The target is a tetratricopeptide repeat protein from Bradyrhizobium, or possibly one domain of it. Its site is a largely helical surface, with a cluster of tryptophans flanked by polar and positively charged side chains.

Target sequence: MDPNLVIARHWSGWSQLWLGRGDAAVEQFSIALRLNPLHPHGICNALTGLAYAYFLAGRNEDALSCAAAAIRLIPIFPPAQFILAACHAASGRVEEAQRICAHAMQLFPNKRIAAYTSRMRRLDEAEMLAQALRIAGMPE

Starting design, a 75-residue minibinder: MKPEEVAKNIEKDIKKLAKKGKFTFDEFHDEMAKIFKKNIAKADPKDPDELFAKIEKKIKKINFDKSPDLVKLLM

The binder's helix 2 lies against target W11, W14, W18 and F77, helix 3 follows the target from N4 to R21, and helix 4 and the tail reach target P3, H39 and H41. All structures and effects on binding are computed estimates, presumably reasonable but not measured. Each trial makes substitutions in the best binder so far, called the baseline.

In trial 1, the predicted interface after F25->D + M75->K is far less stable. On helix 2, F25 rests against target H41, C44, N45, I74 and F77, whereas aspartate reaches only H41. At the C-terminus, lysine retains target H39 but loses M1, P3, N36 and G42. Placing a charge by a partly nonpolar patch is a likely cost, although this pair does not isolate it.

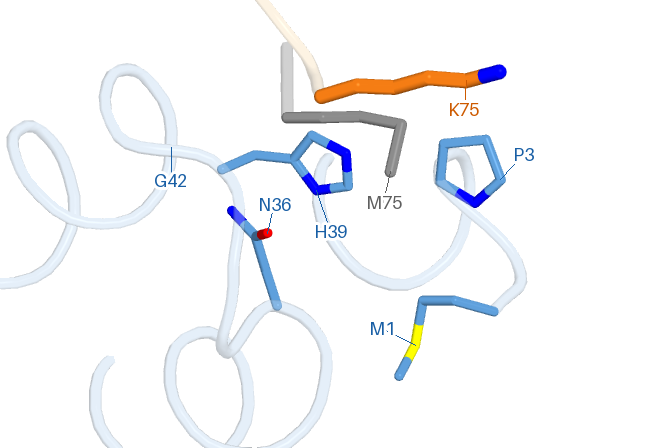
M75->K near target M1, P3, N36, H39 and G42, with the old side chain gray, the new one orange and target residues blue. The close-ups each come from a single predicted structure, whose polar contacts are dashed; a bond that most other predictions lack is treated as absent in the text.

In trial 2, as far as predicted binding goes, F36->N is neutral. This helix 2 position keeps its contact with target W11 and adds hydrogen bonds to W11 and S15, which may compensate for the missing ring. The baseline keeps F36.

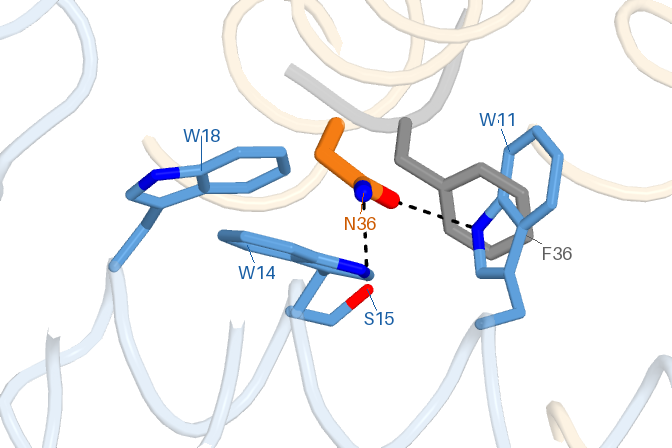
F36->N beside target W11, W14, S15 and W18.

The K60->L variant of trial 3 is expected to gain affinity. On helix 3, the lysine contributes only a backbone hydrogen bond to target N4. Leucine preserves that bond and also settles against target N4 and L5, so added nonpolar contact probably explains the gain. This variant becomes the baseline.

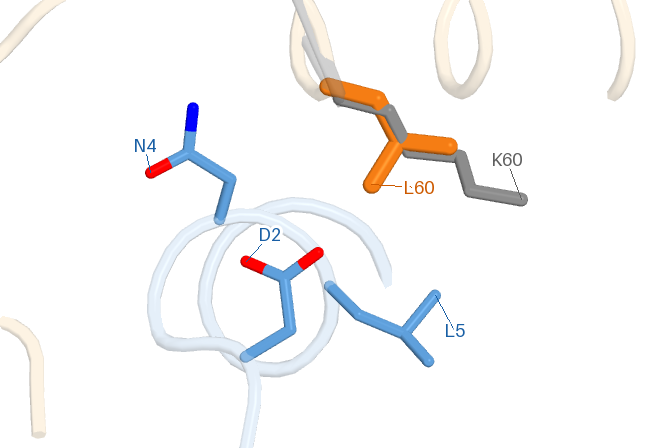
K60->L beside target D2, N4 and L5.

In trial 4, the modelled interface after A33->V + L60->F is less stable. Valine on helix 2 touches target W11 as well as W18 and R119, but phenylalanine gives up leucine's packing against target N4 and L5. Binder D30 also loses its salt bridge to target R119, and either loss could matter.

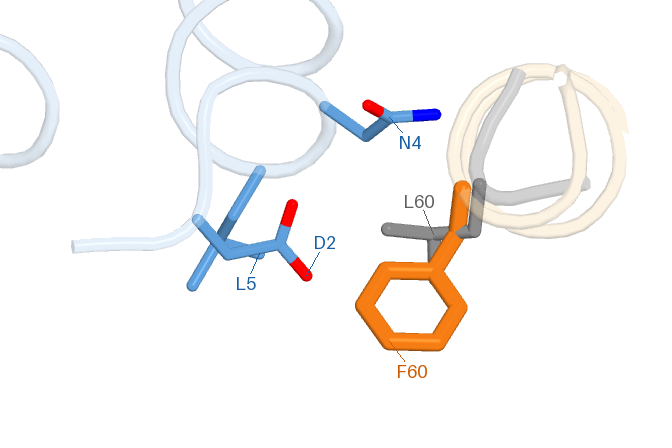
L60->F beside target D2, N4 and L5.

For predicted binding, E56->L + L60->F in trial 5 is strongly detrimental. Position 56 on helix 3 trades a salt bridge with target R9 for contact with A8. F60 reaches target L5 this time, but binder I59 loses its backbone hydrogen bond to target N4. The drop exceeds that of trial 4, which shares F60, suggesting that the glutamate matters.

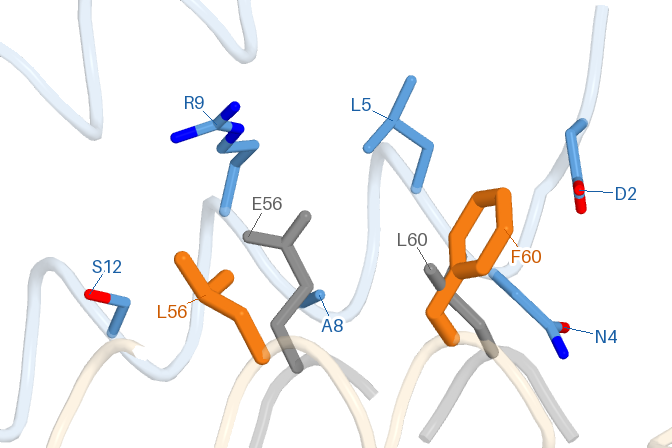
E56->L + L60->F with target D2, N4, L5, A8, R9 and S12.

The I62->Y + K72->F variant of trial 6 is predicted to lose affinity. Loop position 62 still bonds to target N4 only through its backbone, and F72 on helix 4 merely grazes target H41, where lysine has no lasting contact. The rings seem to add little, while binder D30 and M75 lose target R119 and M1, respectively.

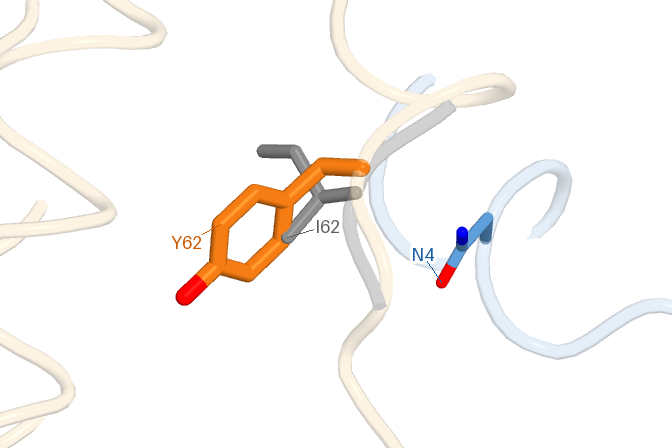
I62->Y beside target N4.

In trial 7, the computed interface after E56->D + L74->D is much less stable. D56 hydrogen-bonds to target S12 and Q16 instead of pairing with R9, and D74 on helix 4 loses leucine's contact with target I7. The binder also shifts on the target. Both the shorter acid and a charge beside a nonpolar residue may contribute.

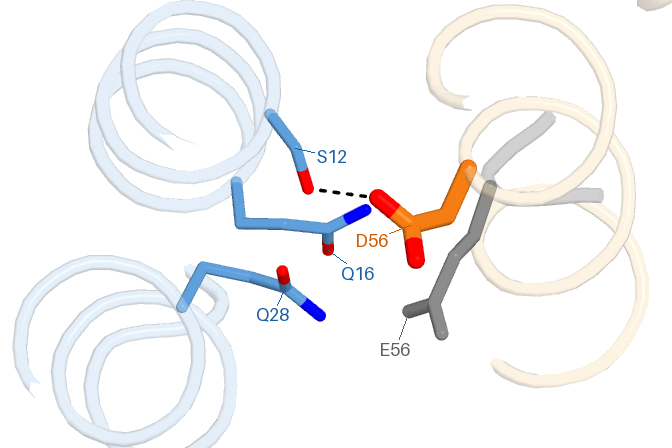
E56->D with target S12, Q16 and Q28, the old binder superimposed on the new pose.

In trial 8, L60->K + M75->K is neutral as far as modelled binding goes. K60 retains only the backbone bond to target N4, and K75 exchanges target M1 and P3 for H39. The contacts do not explain why reversing the earlier gain costs nothing evident here. The baseline keeps L60 and M75.

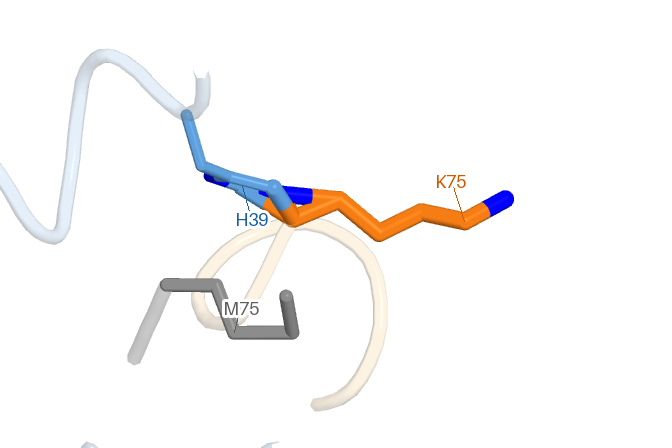
M75->K beside target H39, the old binder superimposed on the new pose.

The F25->Y + E56->D variant of trial 9 is expected to lose considerable affinity. Tyrosine hydrogen-bonds to the target backbone at H41 and N45 but loses C44, while D56 preserves the salt bridge to target R9. A hydroxyl may suit this patch poorly, or the shorter acid may strain the pairing; the two cannot be separated.

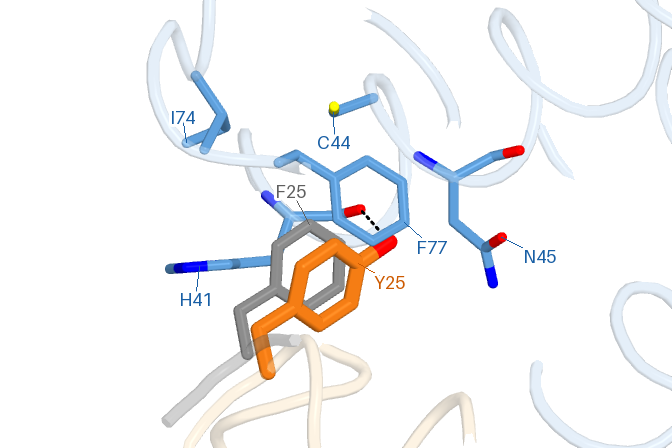
F25->Y among target H41, C44, N45, I74 and F77.

In trial 10, the predicted interface after M75->L is about as stable as before. Leucine keeps target M1 and P3, adds V6 and H39, and bonds through its backbone to target N36 and G42. The extra contacts bring no clear benefit, and the substitution is not carried forward.

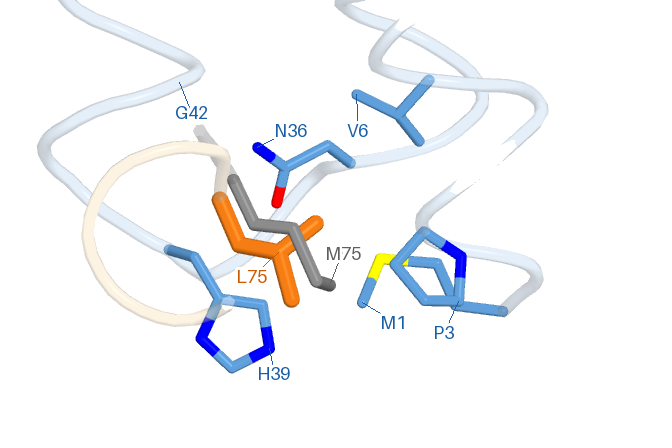
M75->L with target M1, P3, V6, N36, H39 and G42.

For computed binding, I40->F + L60->Q in trial 11 is neutral. On helix 2, F40 keeps target L19 and adds S15 and a backbone bond to R121, while binder I59 loses its bond to target N4. Glutamine covers target N4 and L5 as leucine does, suggesting that position 60 need not be strictly nonpolar.

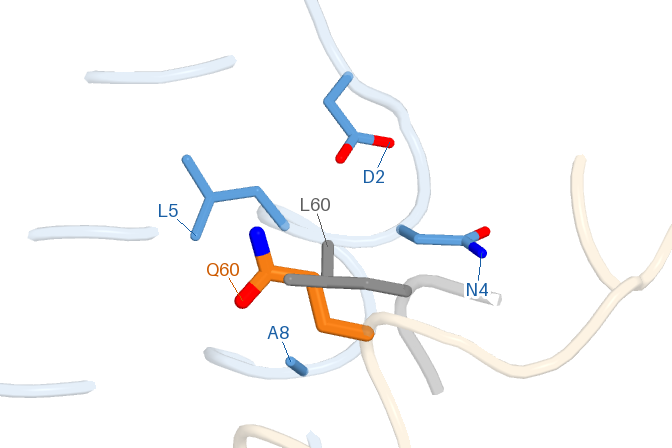
L60->Q beside target D2, N4, L5 and A8.

The M75->K variant of trial 12 is predicted to keep the affinity of the baseline. Lysine gives up target M1 and P3 and makes a backbone hydrogen bond to H39. This tolerance points to F25->D as the main liability in trial 1, although the baselines differ.

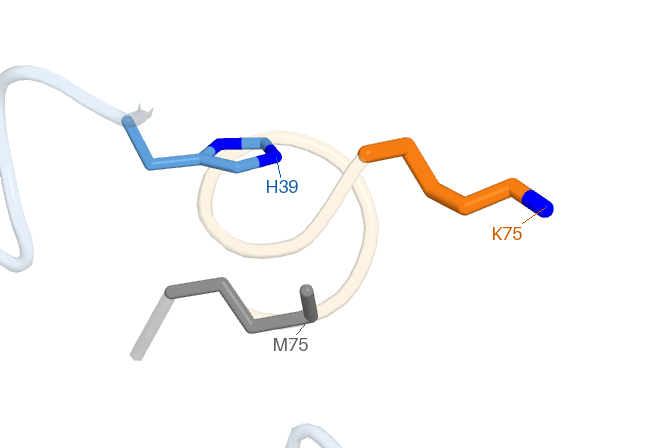
M75->K and target H39, with the old binder overlaid on the new pose.

In trial 13, the modelled interface after E56->F + M75->Q is less stable. Phenylalanine lies across target L5, A8 and R9 but cannot form a salt bridge. Glutamine keeps target P3 and exchanges M1 for H39 and a backbone bond to N36. Since position 75 tolerates other changes, losing the glutamate is the likelier cause.

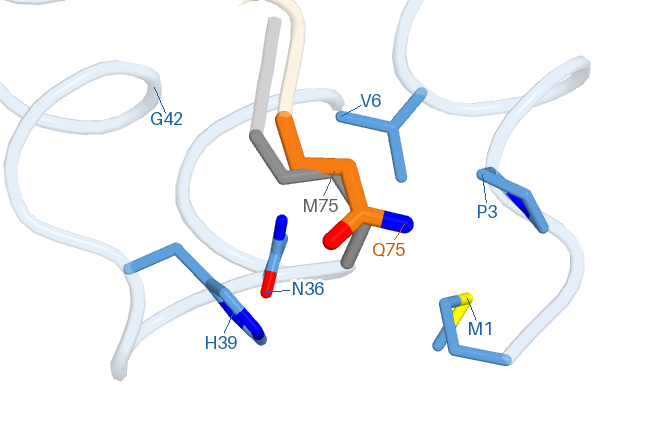
M75->Q with target M1, P3, V6, N36, H39 and G42.

In trial 14, as far as predicted binding goes, K37->R + F52->W is highly detrimental. Arginine on helix 2 keeps target R119 and adds a hydrogen bond to S118. On helix 3, F52 nests among target S12, S15, Q16 and L19, whereas tryptophan meets A8, W11 and S12. The larger ring may not fit the original seat, though arginine could share the blame.

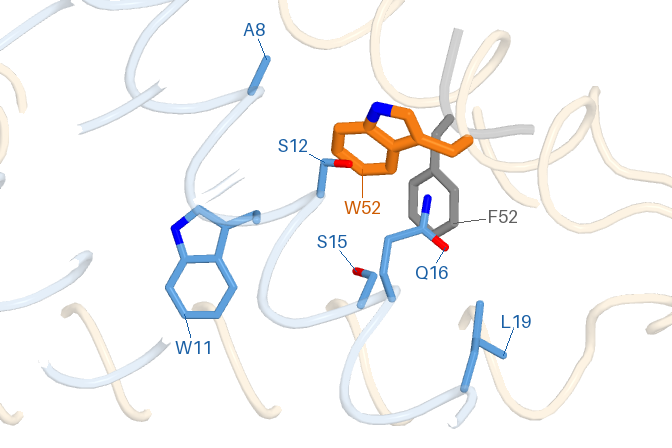
F52->W among target A8, W11, S12, S15, Q16 and L19.

The H29->F + M75->L variant of trial 15 is expected to gain affinity. On helix 2, F29 keeps histidine's contacts with target W14, F77 and P79 and adds W11 and N45. L75 repeats its trial 10 contacts, and both it and binder K72 gain backbone bonds to target H41. Because M75->L alone is neutral, the gain probably comes from a nonpolar ring suiting this aromatic cluster, perhaps helped by L75. Both substitutions enter the baseline.

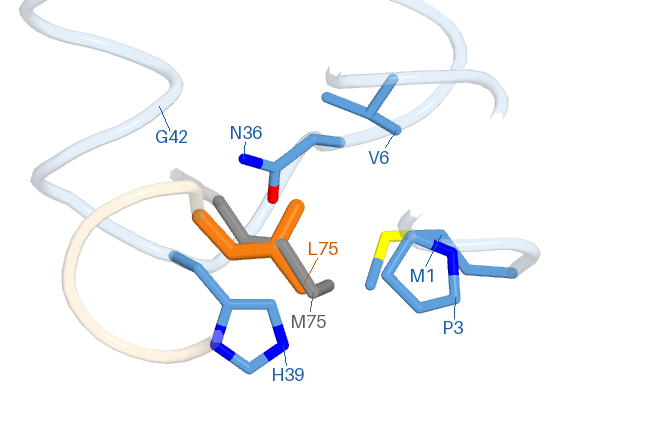
M75->L beside target M1, P3, V6, N36, H39 and G42.

In trial 16, the computed interface after E31->K + K34->D is about as stable as before. Neither helix 2 position has a persistent target contact in the baseline, and afterward D34 only brushes target R119. These charge reversals presumably lie too far toward the periphery to matter, and neither is kept.

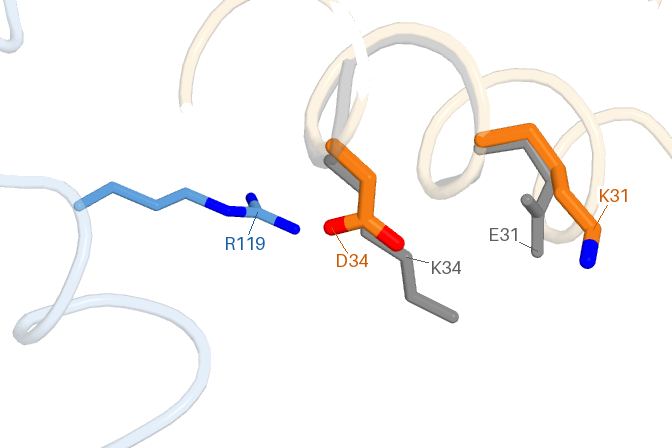
E31->K + K34->D with target R119.

For predicted binding, A33->K + L74->A in trial 17 is beneficial. K33 contacts target W11 and W18 as alanine does, A74 still touches target I7, and binder V71 regains target P3. Lysine's long, positively charged side chain can interact favorably with tryptophan rings, but the nearly unchanged contacts do not show which substitution helps. Both are carried forward.

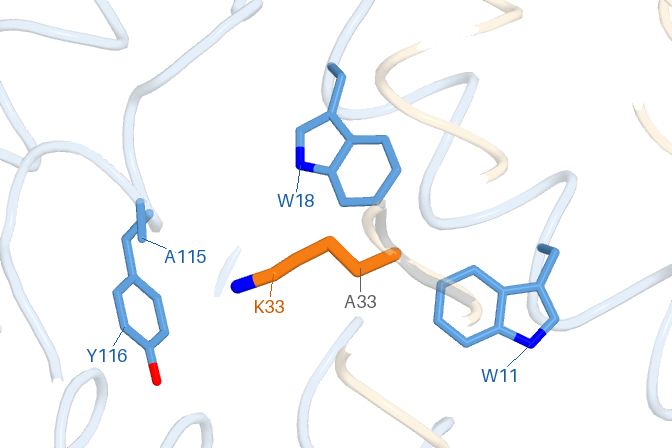
A33->K beside target W11, W18, A115 and Y116.

The E56->L + L73->G variant of trial 18 is predicted to lose a great deal of affinity. In the baseline, E56 pairs with target R9 and L73 leans on target H41. The variant cannot be placed reliably on the target, so its contacts are unknown. Leucine cannot form the salt bridge, and glycine may loosen helix 4.

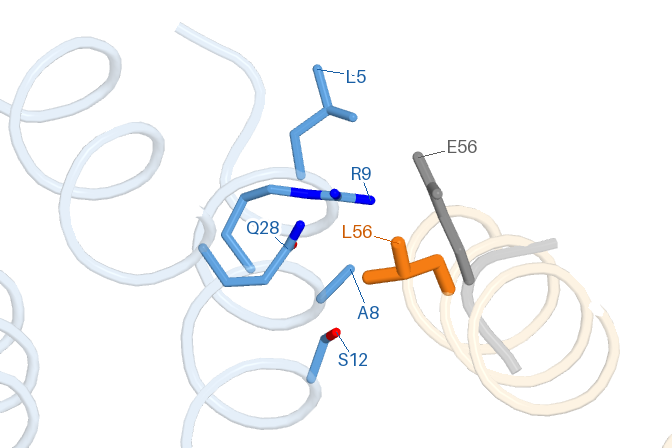
E56->L with target L5, A8, R9, S12 and Q28, the variant superimposed on the earlier design's pose.

The best design overall is that of trial 17, carrying H29->F + A33->K + K60->L + L74->A + M75->L. Its interface is modelled with confidence, and it is predicted to bind far better than the starting design.

Final sequence: MKPEEVAKNIEKDIKKLAKKGKFTFDEFFDEMKKIFKKNIAKADPKDPDELFAKIEKKILKINFDKSPDLVKLAL

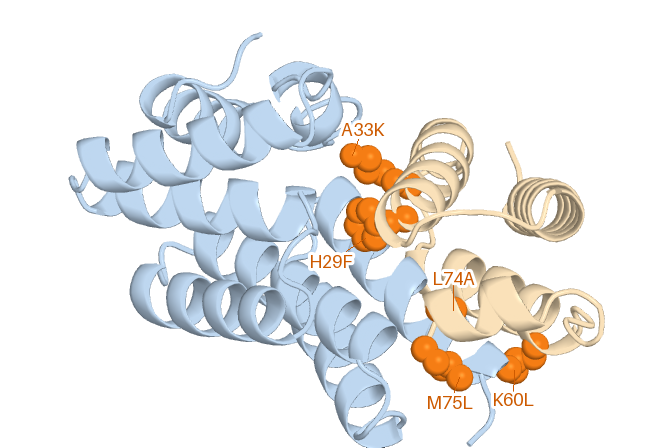
The final complex, with the target pale blue, the binder pale orange and side chains that differ from the start as orange spheres.

The predictions favor a binder with phenylalanine at 25 against target H41, C44, I74 and F77, at 29 among target W11, W14 and F77, and at 52 against target S12, S15, Q16 and L19. Around these rings, binder acids meet the target's positive charges: D26 and D30 pair with target K111, D49 with target R21, and E56 with target R9. Every variant replacing E56 fares worse, although each carries a second substitution. Leucine is favored at 60, beside target N4 and L5, as is lysine at 33 together with alanine at 74. Binder positions 31, 34, 36, 40 and 75 appear more permissive. On the evidence of paired substitutions, the changes to avoid are aspartate or tyrosine at 25, tryptophan at 52, loss of glutamate at 56, aromatic rings at 60, 62 and 72, glycine at 73 and aspartate at 74.